The target was the ribosomal subunit interface protein of an unclassified Vibrio, possibly a single domain of it.

Target sequence: MKITSKNIEITPSMVELIEEKVAHINHYFPYVESSTCHIVYHASYGEFDVDLNVHVEQQSFFVKHSSISFHSAVIESFHALEHKLEKNKTKHSIKHQNHHVHTDTDTDTDTDTDTDTDTDTE

Starting nanobody (VHH), numbered sequentially along the chain: QVQLQESGGGLEQPGGSLRLSCATSGVIDDFLALGWYRQAPGKQRELVATFTNVGEADYADFVEGRFTISRDNAKNTVYLQMNGLRPEDTAVYYCHAPFLGPVTLRSVHYWGQGTQVTVSS

All structures and binding effects described here came from computation rather than experiment.

The first design changed binder Leu32 to Phe, and predicted binding was much weaker. In the parent sequence, this CDR1 leucine rested against Ile8, Tyr41 and Phe48 of the target. Phenylalanine is also hydrophobic, but the variant could not be placed reliably on the target. The site probably selects for shape as well, leaving too little room for a rigid ring.

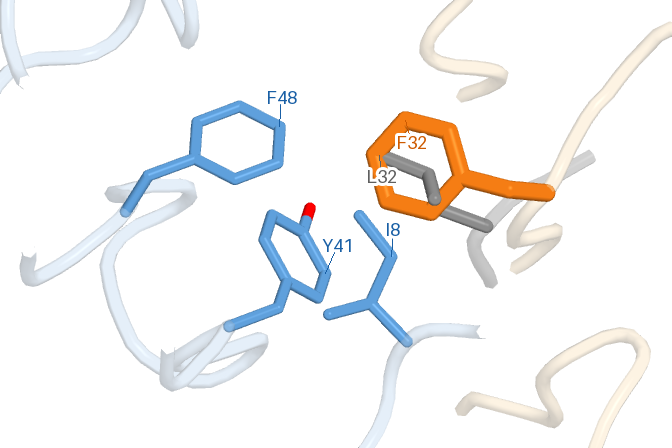
Leu32 to Phe beside target Ile8, Tyr41 and Phe48, with the old side chain in gray, the new one in orange and target residues in blue. These views use one predicted model apiece and draw its polar contacts as dashes; some don't hold up in repeat predictions, and the text doesn't count them.

Replacing binder Thr50 with Asn and Pro102 with Gln was predicted to be strongly deleterious. Thr50, in CDR2, had lain against target Ala43, while the backbone of Pro102, in CDR3, had hydrogen-bonded to target Ser13. No dependable model of the complex emerged. Asparagine lacks the methyl group of threonine, and glutamine frees a backbone that proline restrains, but the two effects could not be separated.

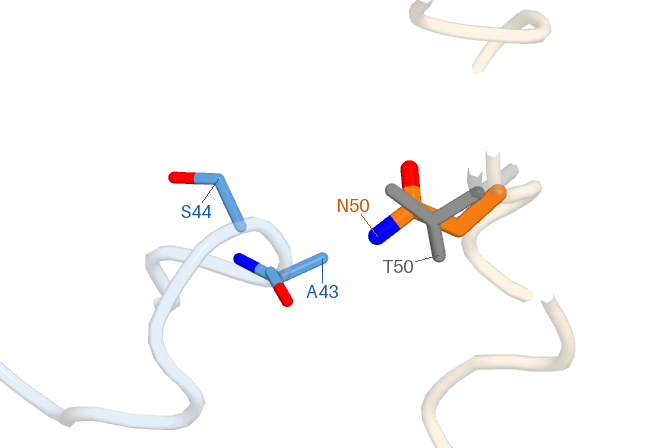
Thr50 to Asn with target Ala43 and Ser44.

With binder Leu100 changed to Ile and Ser107 to Lys, the modelled interface deteriorated sharply. In the parent's CDR3, Leu100 touched target Met14, Phe48 and Phe70, and Ser107 hydrogen-bonded to the Phe70 backbone. The variant's position was uncertain. Isoleucine's branch next to the backbone may have fitted poorly, or lysine may have brought a charge too near a hydrophobic surface.

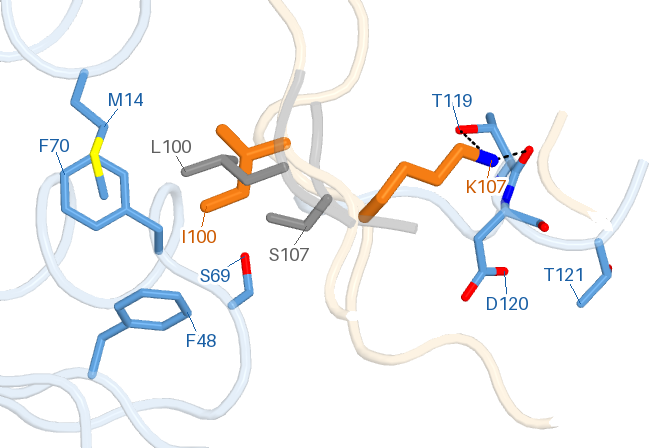
Leu100 to Ile and Ser107 to Lys with target residues including Met14, Phe48, Ser69 and Phe70.

Predicted affinity decreased greatly when binder Leu105 became Lys and Tyr110 became Ile, both in CDR3. Leu105 had nestled among the target's helical residues Ser13, Met14, Leu17 and Phe70, whereas Tyr110 had no consistent contact. Burying a charge in that largely nonpolar patch would be costly, making lysine the likelier cause, although the paired replacement and the lack of a reliable complex left this unproven.

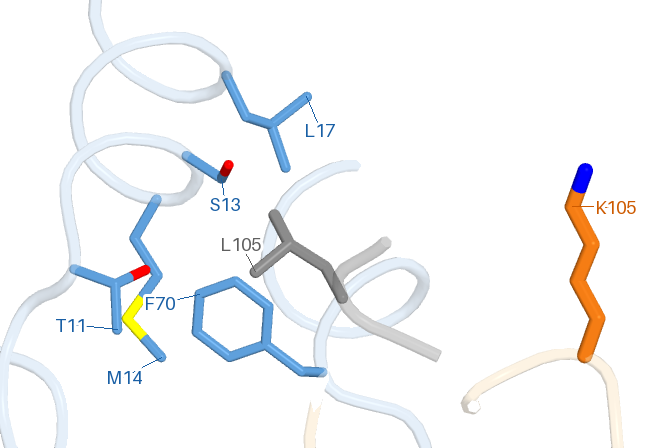
Leu105 to Lys, overlaid on the parent's pose, with target Thr11, Ser13, Met14, Leu17 and Phe70.

A design carrying binder Asp58 to Glu and Val108 to Pro was predicted to bind more weakly. Asp58, in CDR2, had only grazed target Ser44, and Val108, in CDR3, made no lasting contact. These contacts did not explain the decline, and the new binding arrangement was uncertain. Proline may have distorted CDR3, since it restricts the backbone and removes an amide hydrogen.

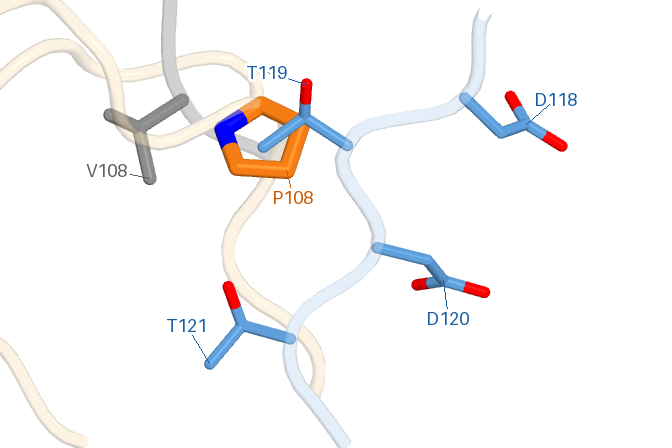
Val108 to Pro, overlaid on the parent's pose, with target residues Asp118 through Thr121.

Next came binder Asp30 to Asn and Ser107 to Gln, and the modelled interface improved. Residue 30, in CDR1, had no steady target contact in either form. Where Ser107 had bonded to the backbone of target Phe70, Gln107 hydrogen-bonded to Tyr41 and the backbones of Gly46 and Ile68, and also lay against Phe48. Binder Leu100 meanwhile lost touch with target Phe70.

Glutamine reaches farther than serine, and its neutral amide can both donate and accept hydrogen bonds, whereas the charged tip of the lysine tried earlier can only donate. Gln107 was thus the plausible source of the gain, though it was not tested alone. Both replacements entered the parent sequence.

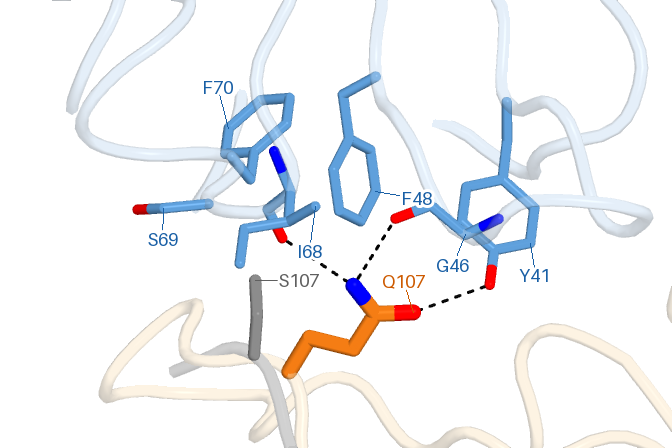
Ser107 to Gln with target Tyr41, Gly46, Phe48, Ile68, Ser69 and Phe70.

Changing binder Ala33 and Thr52 both to Ile made predicted binding far weaker. Ala33, in CDR1, had brushed target Tyr41 and Ala43, and Thr52, in CDR2, had rested on target Asn7. The variant had no convincing placement. Extra bulk at position 33 could have crowded the interface, while isoleucine at 52 offered no hydroxyl to a polar neighbor.

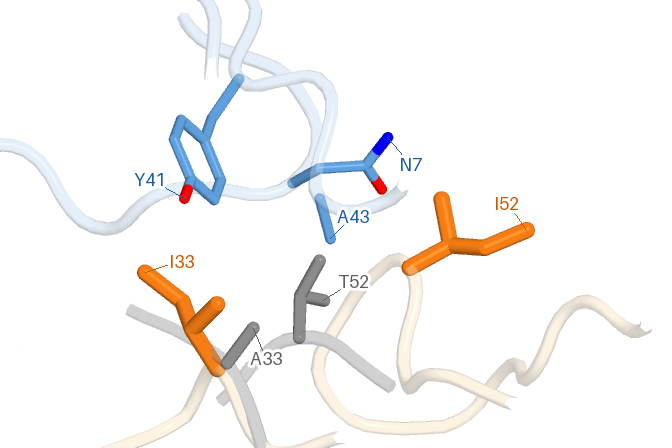
Ala33 to Ile and Thr52 to Ile, overlaid on the parent's pose, with target Asn7, Tyr41 and Ala43.

The CDR3 replacements Pro102 to Glu and Arg106 to Gly increased predicted affinity. The backbone hydrogen bond from position 102 to target Ser13 gave way to a slight touch, and Gly106 skimmed target Ser69, where arginine had made no regular contact. The clearer changes lay nearby. Binder Leu105 gained backbone-to-backbone hydrogen bonds with target Phe70 and His71, and binder Leu100 settled against Met14 while leaving Phe48.

Glycine permits backbone angles that other residues disfavor, so it may have let the loop approach the start of the target helix at Phe70. The credit could not be divided, but proline was evidently not essential at 102. This design became the parent sequence.

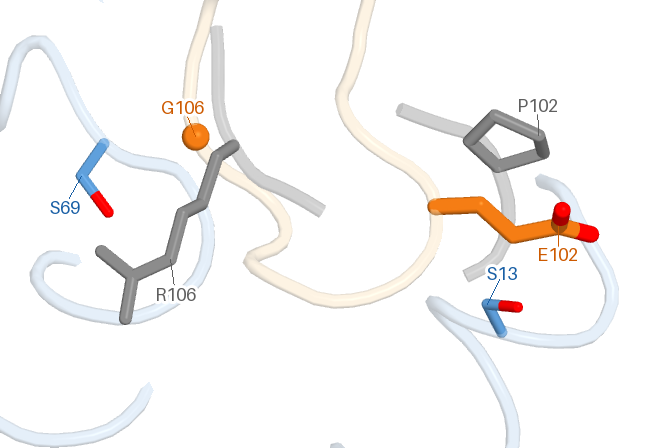
Pro102 to Glu and Arg106 to Gly with target Ser13 and Ser69.

The combination of binder Glu56 to Thr and Val108 to Leu was predicted to be highly deleterious. Glu56, in CDR2, had made only marginal contact with target Asn7, and Val108 had no persistent partner on the target. With no trustworthy model of the variant, the contacts offered no explanation.

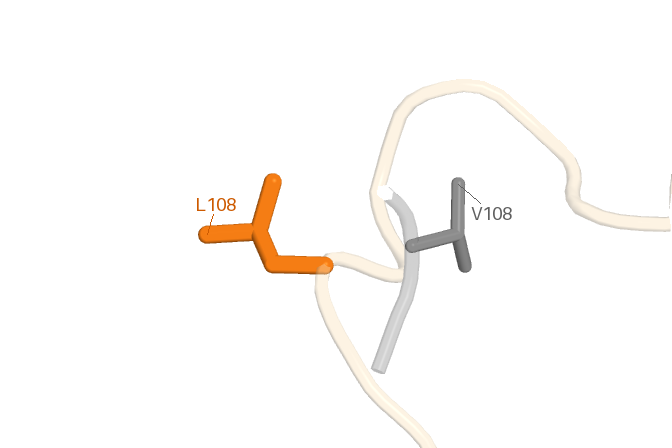
Val108 to Leu, overlaid on the parent's pose, with no target residue near enough to be shown.

When Glu56 to Thr was instead paired with binder Asp29 to Pro, predicted affinity again fell steeply. Thr56 formed a hydrogen bond to target Asn7, but binder Thr52 stopped packing against that same residue. Position 29, in CDR1, had no steady contact before or after. Thr56 was suspect because it appeared in both weakened designs, although proline could also have disturbed CDR1. A new hydrogen bond did not guarantee a better modelled interface.

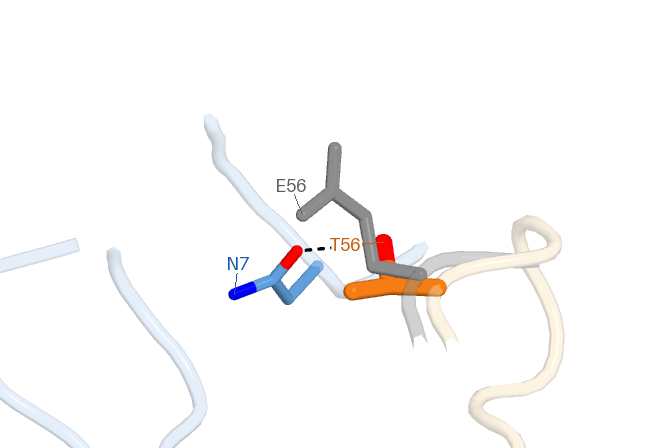
Glu56 to Thr with target Asn7.

Binder Leu34 to Met together with Leu100 to Phe caused a large deterioration of the modelled interface. Leu100 had lain against target Met14, while Leu34, in CDR1, had no regular target contact. The variant's orientation was unresolved. Methionine might have altered the nanobody's internal packing, or the ring might have crowded the interface, and this design could not distinguish the two.

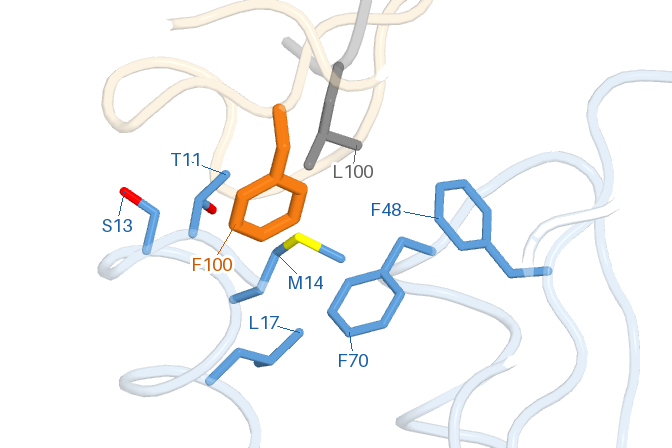
Leu100 to Phe with target Thr11, Ser13, Met14, Leu17, Phe48 and Phe70.

A design with binder Leu32 to Ile and Leu105 to Ala was predicted to bind far more weakly. Leu32 had occupied the site formed by target Ile8, Tyr41 and Phe48. Leu105 had packed against target Ser13, Leu17, Phe70 and His71, with backbone hydrogen bonds to the last two. No reliable complex was obtained. Alanine could in principle keep those bonds but would lose most of the nonpolar contact, and isoleucine would change the shape presented at 32, so either could have contributed.

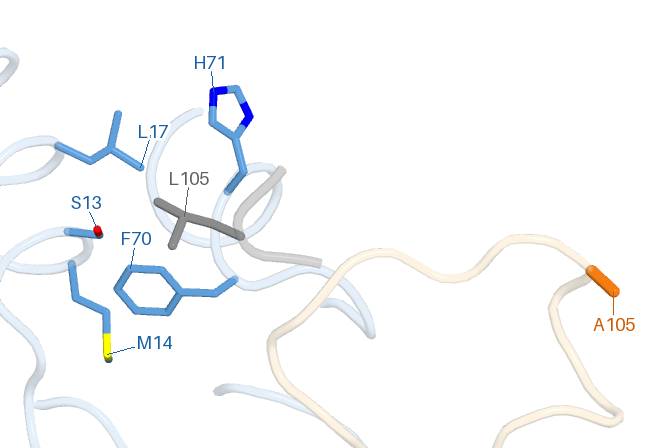
Leu105 to Ala, overlaid on the parent's pose, with target Ser13, Met14, Leu17, Phe70 and His71.

In CDR2, binder Thr50 to Phe and Asn53 to Tyr greatly decreased predicted affinity. Thr50 had sat against target Ala43, and Asn53 had lightly touched target Asn7, Ile8 and Glu9. The variant could not be positioned with confidence. These target loops may have left too little space for aromatic rings where compact side chains had been.

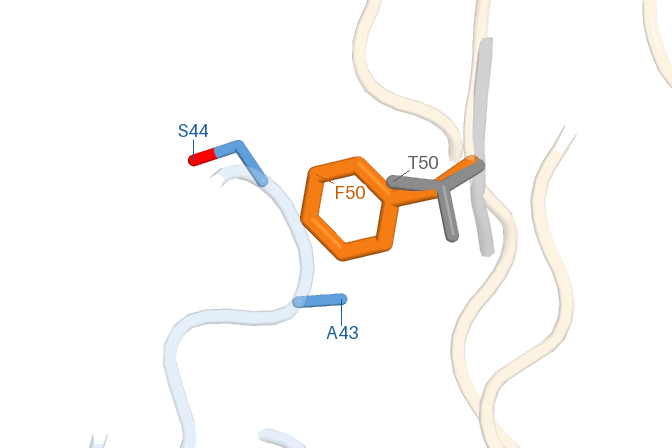
Thr50 to Phe, overlaid on the parent's pose, with target Ala43 and Ser44.

With binder Thr52 to Val and Asn53 to Ser, predicted binding was also much weaker. The parent's threonine packed on target Asn7, and its asparagine skirted Asn7, Ile8 and Glu9; the variant's contacts could not be established. Valine closely matches threonine in size, so bulk was an unlikely cause. Both valine and the earlier isoleucine lacked the hydroxyl, suggesting that polarity mattered at 52, although neither was tested alone.

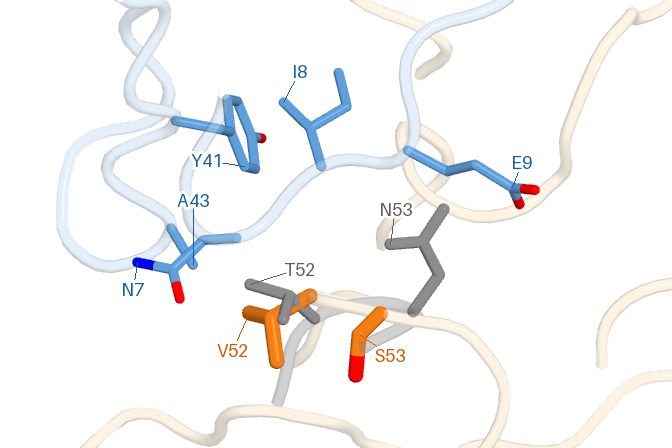
Thr52 to Val and Asn53 to Ser with target Asn7, Ile8, Glu9, Tyr41 and Ala43.

The single CDR3 replacement Gly101 to Asp was predicted to be beneficial. Neither residue contacted the target steadily, but the neighboring binder Glu102 now hydrogen-bonded to target Thr11 and packed against it. The effect therefore appeared indirect. Aspartate allows fewer backbone conformations than glycine and may have oriented the loop so that the glutamate could reach Thr11. Asp101 was retained in the parent sequence.

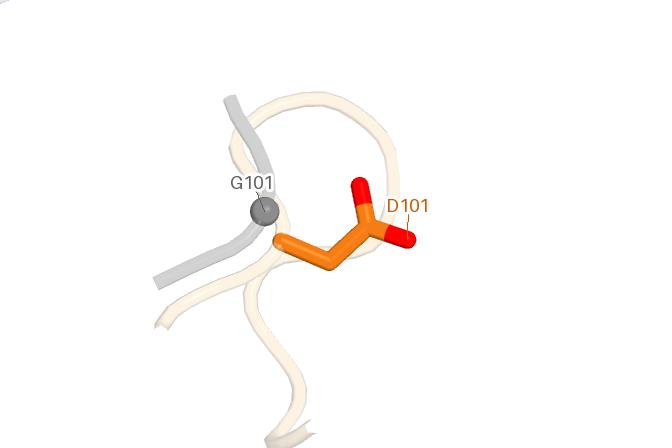
Gly101 to Asp, with no target residue near enough to be shown.

On this parent, binder Leu100 to Phe alone was predicted to be roughly neutral. Leucine had touched target Met14, whereas phenylalanine also reached Phe48 and Phe70. However, binder Leu105 lost its packing against Met14 and Phe70, so the ring seemed to take over surface that was already covered. The result cast suspicion on Met34 in the earlier pairing, although that parent had lacked Asp101. Leu100 was kept.

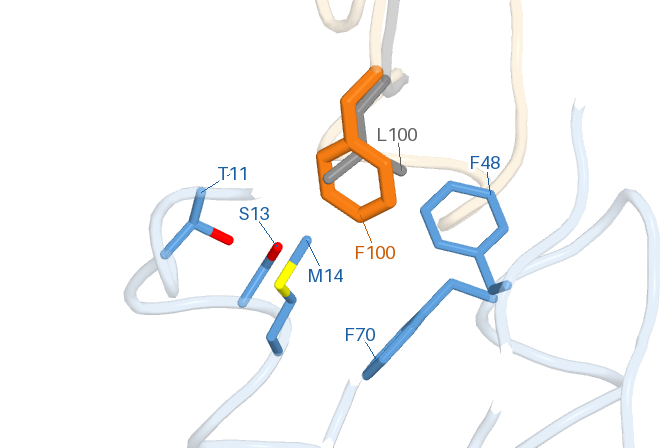
Leu100 to Phe with target Thr11, Ser13, Met14, Phe48 and Phe70.

The best design overall carried Asp30 to Asn, Gly101 to Asp, Pro102 to Glu, Arg106 to Gly and Ser107 to Gln. Its interface was modelled with confidence, and it was predicted to bind much more tightly than the starting nanobody.

Its sequence was: QVQLQESGGGLEQPGGSLRLSCATSGVIDNFLALGWYRQAPGKQRELVATFTNVGEADYADFVEGRFTISRDNAKNTVYLQMNGLRPEDTAVYYCHAPFLDEVTLGQVHYWGQGTQVTVSS

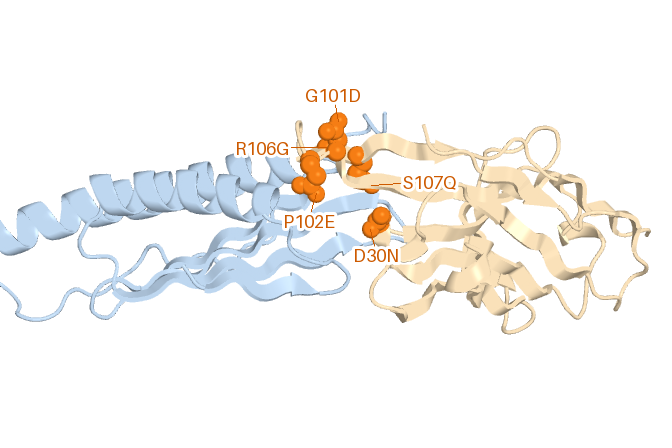
The whole complex, with the target in pale blue, the binder in pale orange and the side chains that differ from the start as orange spheres.

The predictions favored a binder that covered two hydrophobic patches with well-fitted side chains. Binder Leu32 served target Ile8, Tyr41 and Phe48, while Leu105 served Met14, Leu17 and Phe70 and bonded through its backbone to Phe70 and His71. Leu100 added contact with Met14, and phenylalanine there brought no net advantage.

Around these patches, the models favored polar side chains with enough reach: binder Gln107 for target Tyr41 and the Gly46 and Ile68 backbones, and Glu102 for Thr11 and Ser13. Asp101 and possibly Gly106 appeared to help by shaping CDR3. Compact binder residues suited the target loops, with Thr50 against Ala43 and Thr52 and Val54 against Asn7, while framework Leu47 rested on Ser44.

The clearest thing to avoid was an aromatic ring at binder position 32. On the less certain evidence of paired replacements, the predictions also disfavored a charged or very small residue at 105, lysine at 107, added bulk at 33, 50 or 53, loss of the hydroxyl at 52, and threonine at 56.